# A minibinder and its interface with a NifU domain protein

The target was the NIF system FeS cluster assembly NifU C-terminal domain-containing protein.

Target sequence: MASKEQIEVVLEKVRAGLRSEGGDIEFVDIKDNVMYVKLKGACGTCQMSTLTMKNWVEATIKREIPEITAVQAV

Starting minibinder: SNAVFNAAFYLIHLVKLAKFMPADEFKEMAKKQVKIILKSPKSRKLAKKLLKIIDEGLTEDNKDEFARLAKKIVDNQ

This is the structural model for those sequences.
Amino acid sequence: MASKEQIEVVLEKVRAGLRSEGGDIEFVDIKDNVMYVKLKGACGTCQMSTLTMKNWVEATIKREIPEITAVQAV
Amino acid sequence: SNAVFNAAFYLIHLVKLAKFMPADEFKEMAKKQVKIILKSPKSRKLAKKLLKIIDEGLTEDNKDEFARLAKKIVDNQ
């Protein structure tokens, strides 16, 4: 399983994209190869904007940390 | 339908993220949405224009046209 340090490196890459749209992300936990996160900031006014961000976030995390099978927003 | 609206709206936001993702990943995610739009006869012509841009590759020169086409599909719903 990826280390906390490796997770934070990947999350900083994700934050670069989210911050360009006024968003942010917080790590919550990993359980059963699923990463749990909180999506934060101004991306929440439209459900479809949030869905696009979530899908991109998931794609990026899975590419950088292959053992992660899904990302769930809490 | 909601499906066509949702797919086109998704593309409007995805194009903004294109510089933060590999080109092949953008193509894969964008094509998935365009295939949904292609199922609608009303939107098929605009969807084919989007697909042509995806196949050529998104660039700084064509990204505004891509966004404009996607917005037109949204507005037509």

All structures and binding outcomes described here were predicted by computation, and none was measured.

## Binder side chains facing target W56 and R63

Trial 1 made the swap L17F in the binder's first helix, where leucine rested against target W56. The calculation disfavored it. No reliable bound arrangement emerged, so the cause was uncertain, but a rigid phenyl ring may have been too bulky for the space beside the tryptophan.

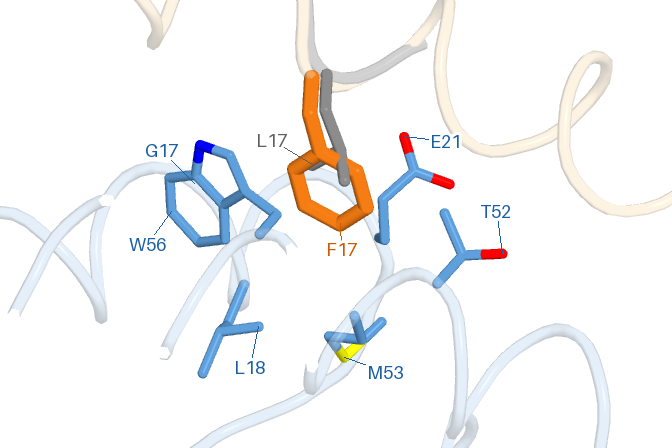
Binder L17F near target G17, T52, M53 and W56, with the old side chain in gray, the new one in orange and target residues in blue. These views use one predicted model apiece and draw its polar contacts as dashes; the text follows the consensus of the predictions, so the two can differ.

Trial 2 applied L14A+E25Q to the starting design. Binder L14 touched target T52, while E25, on the second helix, formed a salt bridge with target R63. The pair was expected to hurt greatly, and the binder could not be placed with confidence. One swap removed nonpolar surface and the other a charge, and their effects could not be separated.

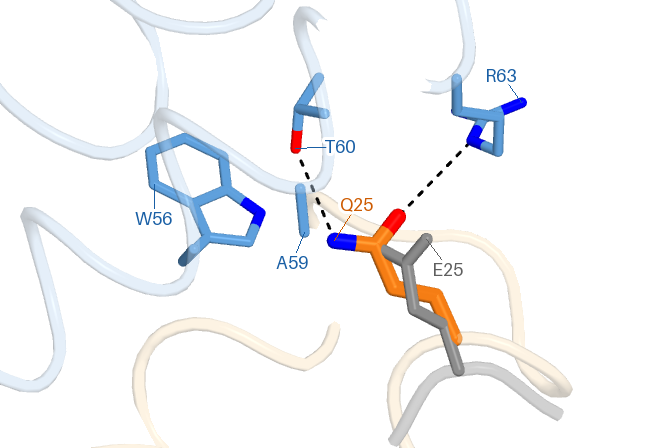
Binder E25Q beside target W56, A59, T60 and R63.

Trial 3, K16E+E25D, reversed the charge of a first-helix lysine lying against target E21 and shortened the acid paired with target R63. It was strongly disfavored, again without a dependable model of the complex. Repulsion between the new glutamate and target E21 was a plausible cause, although the shorter aspartate could also have contributed.

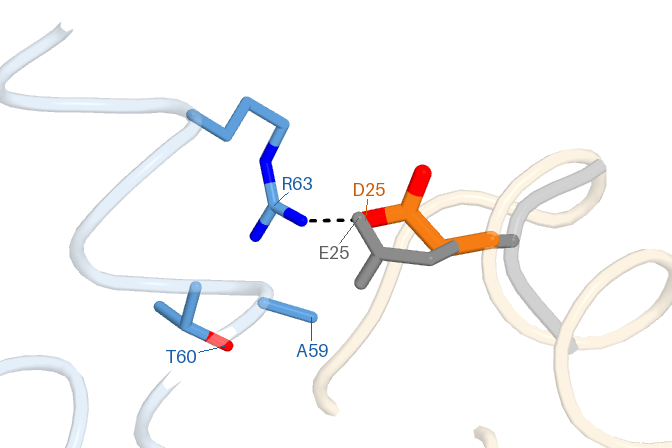
Binder E25D with target A59, T60 and R63.

In trial 4, F20I replaced the ring at the end of the first helix, which lay across target A16, G17, S20 and W56. The swap was expected to hurt badly and left the binder's placement unresolved. Small residues such as alanine and glycine leave a shallow surface on a helix, which a flat ring probably covered better than a branched chain could.

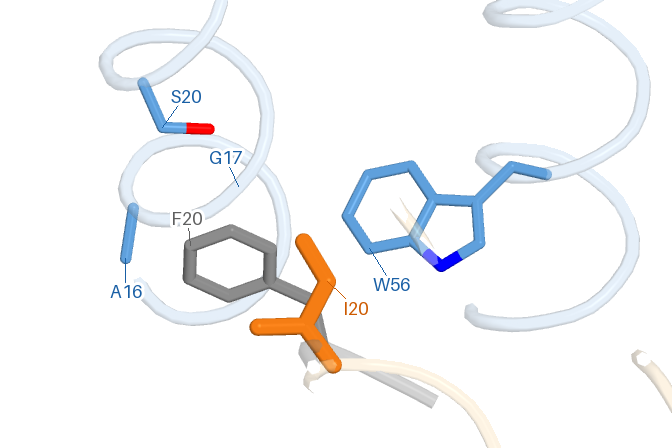
Binder F20I opposite target A16, G17, S20 and W56.

Trial 5 tried E25M alone, exchanging the salt-bridge partner of target R63 for an uncharged, flexible chain. The calculation favored it, and it became part of the best design so far. M25 lay against target A59 and R63, while binder D24 took up a salt bridge to that arginine. Binder L17 gained contact with target G17 and binder M29 with target W56, though binder P22 drew away from R63. The likely benefit was extra nonpolar packing with the charge pairing preserved by a neighbor.

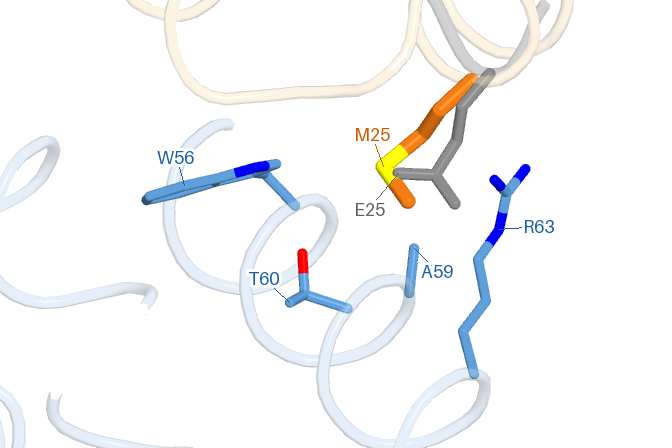
Binder E25M among target W56, A59, T60 and R63.

With E25M carried forward, trial 6 introduced F20Q, putting an amide where the ring had covered target A16, G17, S20 and W56. This was heavily disfavored, and no trustworthy complex was obtained. Glutamine presumably supplied too little nonpolar surface, and its amide would have been costly to withdraw from water.

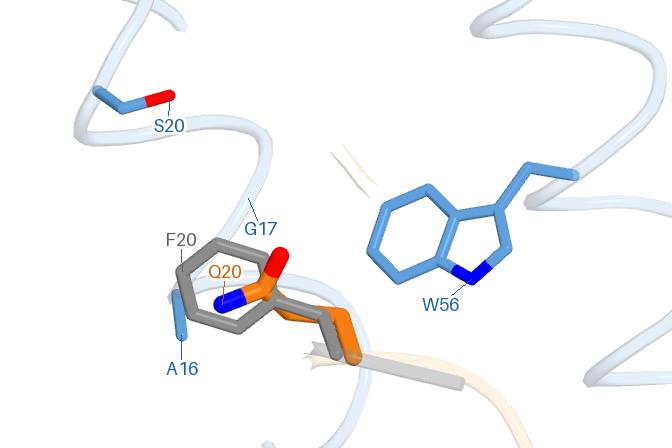
Binder F20Q facing target A16, G17, S20 and W56.

## The first helix along target M48 and M53

Trial 7, N6W, enlarged a residue near the start of the first helix that touched target M48. It was expected to hurt. The tryptophan met the same methionine and found no further partner, suggesting that much of its large ring added nothing useful.

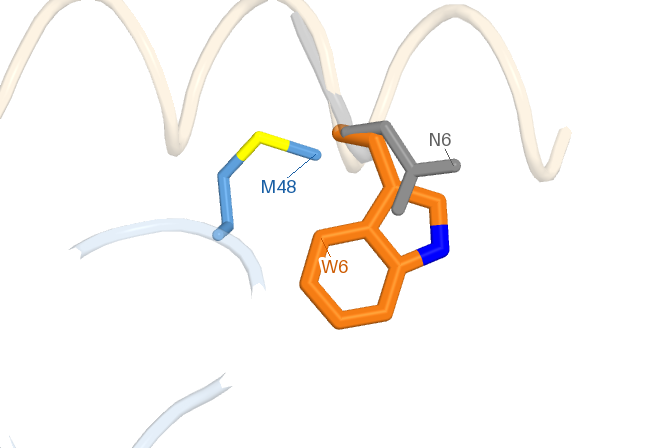
Binder N6W next to target M48.

Trial 8 combined F5M+L17I. Binder F5 had no lasting contact with the target, whereas L17 by then touched target G17, T52, M53 and W56. The pair was favored, and both swaps joined E25M in the best design so far. M5 likewise lacked a steady partner, I17 kept target M53 and W56, and binder Y10 gained packing against target N55. Isoleucine may have fitted more neatly, or methionine may have acted through the binder's own fold; neither swap was tested alone.

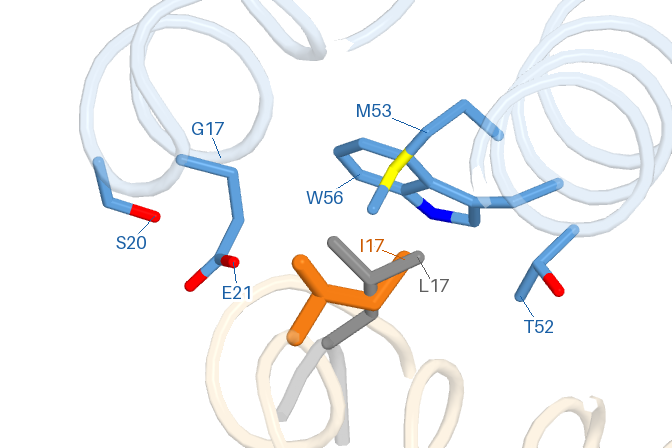
Binder L17I with target G17, T52, M53 and W56 among the surrounding residues.

## The loop and second helix beside target R63

Trial 9 placed P22L in the loop after the first helix, where proline only grazed target R63. The calculation disfavored the swap. L22 did settle against the arginine, and binder I17 reached target G17, so the contacts did not explain the result. Proline's constrained backbone may have helped to shape the turn.

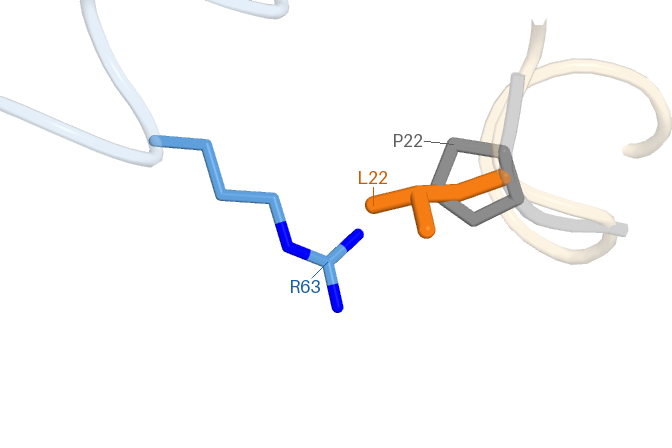
Binder P22L beside target R63.

In trial 10, M25Y put an aromatic ring where methionine had rested on target A59 and R63. It was expected to hurt. Y25 touched target W56 and A59 and hydrogen-bonded to the backbone of target N55, and binder P22 regained target R63. However, binder D24 lost its salt bridge, and binder Y10 and M29 lost their packing against N55. The tyrosine apparently made its own contacts at its neighbors' expense.

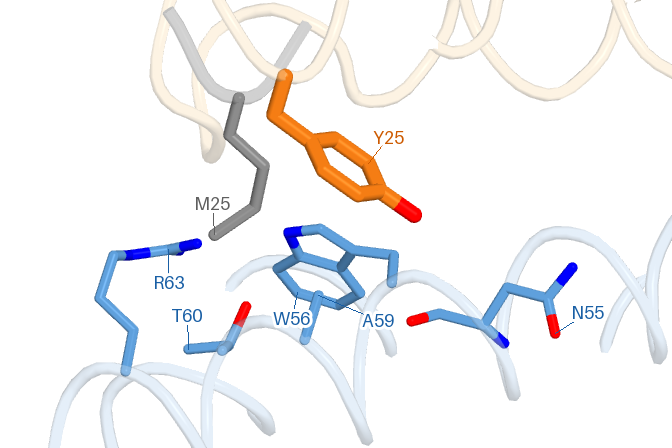
Binder M25Y near target N55, W56, A59 and R63.

## From target M48 to the surface around G17

Trial 11, F9S, substituted a small polar residue for a first-helix ring that leaned on target M48. The swap was expected to help and was added to the best design so far. Serine still touched M48 and no new partner appeared, leaving the gain unexplained by contacts. Possibly the phenyl ring had been more bulk than this spot needed.

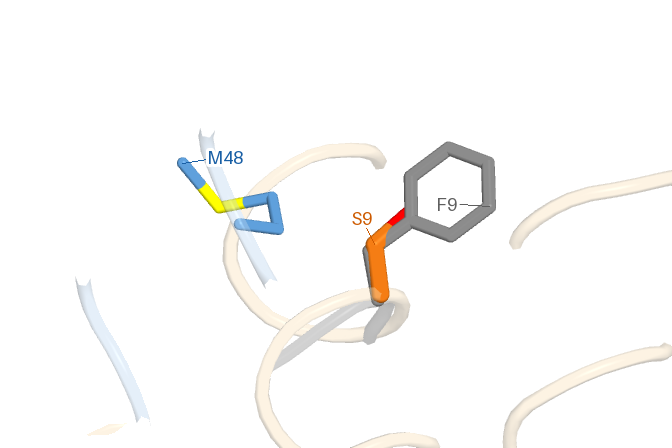
Binder F9S alongside target M48.

On that background, trial 12 tested F20M at the ring spanning target A16, G17, S20 and W56. The calculation strongly disfavored it. Methionine retained target G17 and W56, with a backbone hydrogen bond to the latter, but gave up A16 and S20. As with isoleucine, nonpolar character alone seemed insufficient without the breadth of a ring.

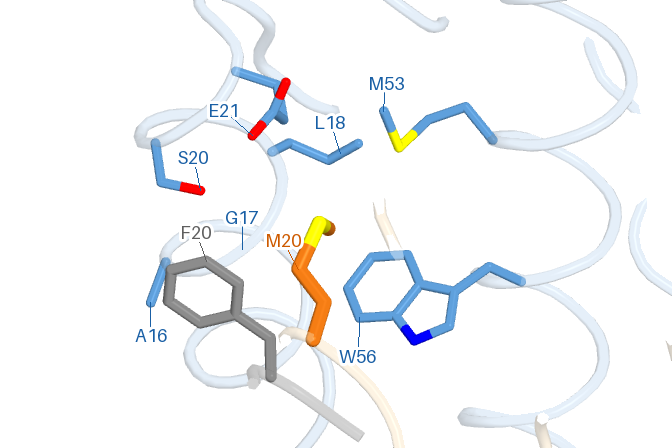
Binder F20M in the vicinity of target A16, G17, S20 and W56.

Trial 13 made P22D+E28Q at two binder positions that only brushed target R63. Together they were disfavored. D22 formed a salt bridge with the arginine, while Q28 stayed at the margin. An exposed ion pair often yields little because water competes for both charges, and here it may not have repaid the loss of proline, though E28Q could have shared the blame.

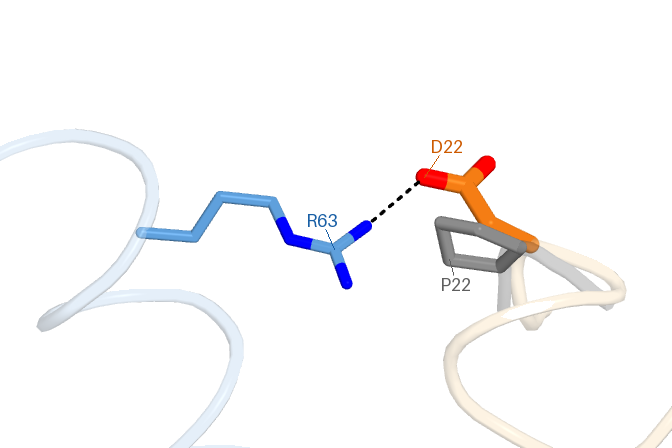
Binder P22D and target R63.

Trial 14, I17A+F20Y, trimmed the side chain touching target M53 and W56 and added a hydroxyl to the ring over target A16, G17, S20 and W56. The combination was expected to hurt severely. Y20 kept all of the ring's partners, but A17 no longer held any steady contact. Lost packing at binder position 17 was the more visible explanation, although a penalty for the hydroxyl could not be excluded.

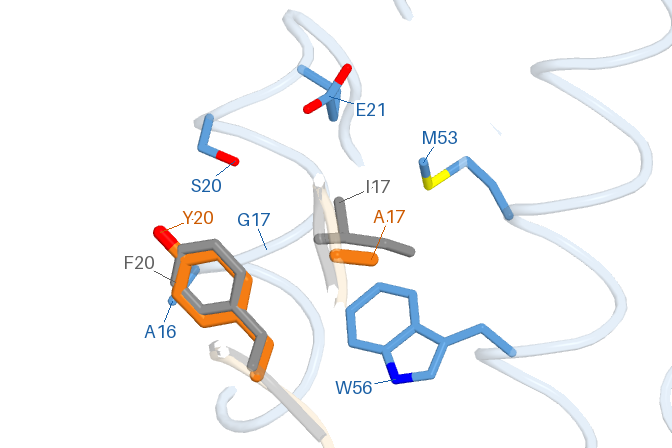
Binder I17A+F20Y with target A16, G17, S20, M53 and W56.

## The first helix against target E21, N55 and M48

Trial 15 exchanged one positive residue for another with K16R, where lysine lay against target E21. The calculation rated it about even, and lysine was retained. R16 kept the contact and added a salt bridge, and binder I17 also reached target E21. The cost of ordering and desolvating the charged groups may have offset their attraction.

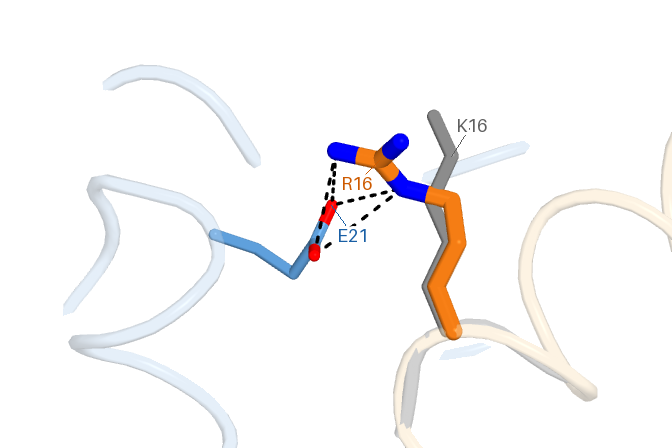
Binder K16R opposite target E21.

In trial 16, Y10W replaced a tyrosine that nestled against target L51, T52 and N55 and hydrogen-bonded to N55. It was disfavored by a wide margin. Tryptophan touched target M48, L51 and N55, but both the T52 contact and the hydrogen bond were gone. The site probably depended on tyrosine's particular combination of ring size and polar tip.

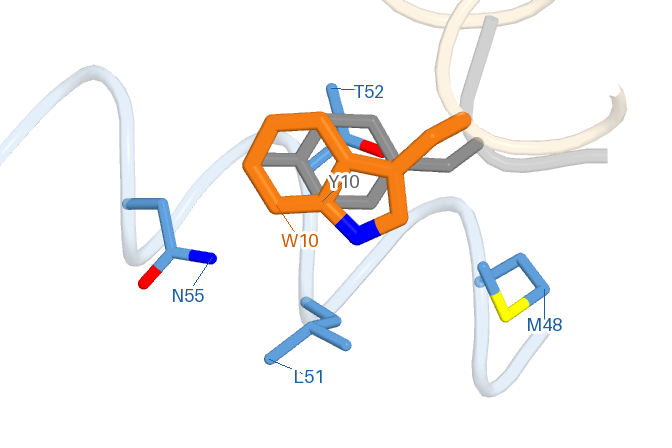
Binder Y10W among target M48, L51, T52 and N55.

Trial 17 tried N6Y at the asparagine adjoining target M48. The swap was expected to hurt. Like tryptophan before it, tyrosine reached only that methionine. The contacts gave no clear cause, but a large ring may have been left partly exposed with little in return.

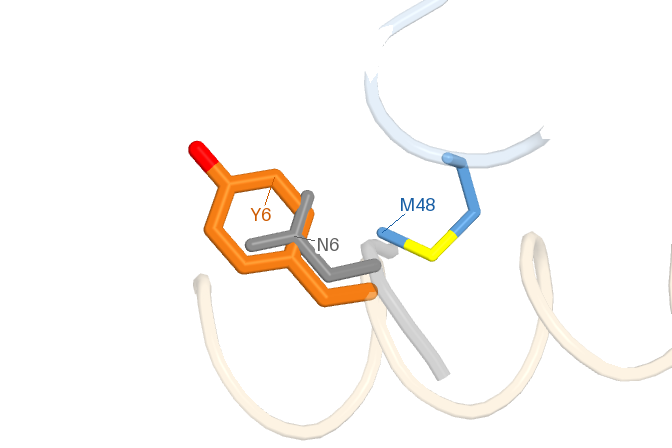
Binder N6Y close to target M48.

## The interface as a whole

The best design overall carried F5M+F9S+L17I+E25M. The calculation favored it greatly over the starting design, and its interface was predicted with confidence.

Final sequence: SNAVMNAASYLIHLVKIAKFMPADMFKEMAKKQVKIILKSPKSRKLAKKLLKIIDEGLTEDNKDEFARLAKKIVDNQ

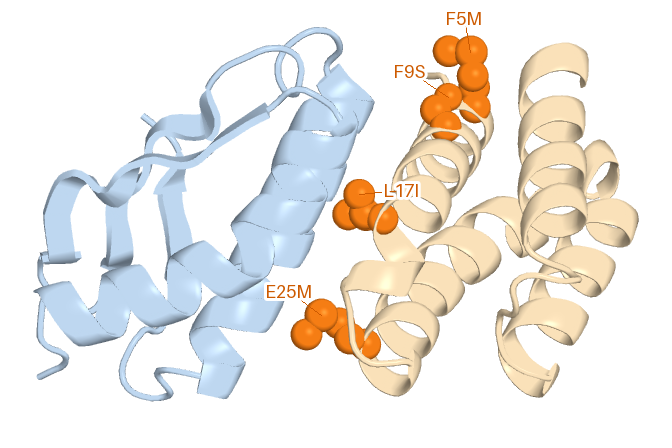
The final complex, with the target in pale blue, the binder in pale orange and side chains that differ from the start as orange spheres.

Against this target, the predictions favored a first helix presenting F20 as a flat cover for target A16, G17, S20 and W56, a medium-sized aliphatic residue at position 17 against target M53 and W56, and Y10 hydrogen-bonded to target N55. Binder H13, M21 and M29 also lined the interface but were never varied. L14 by target T52 and a positive residue at position 16 by target E21 appeared worth keeping, though they were removed only in paired swaps. On the second helix, the preference was for flexible methionine at position 25 against target A59 and R63, with binder D24 supplying the countercharge.

Beside target M48, the predictions favored small polar residues over aromatic rings at binder positions 6 and 9. They also argued against rings at positions 17 and 25, and against the replacements tried for Y10, F20 and the loop's P22. Added salt bridges or hydrogen bonds did not by themselves improve predicted binding, least of all where existing packing was lost.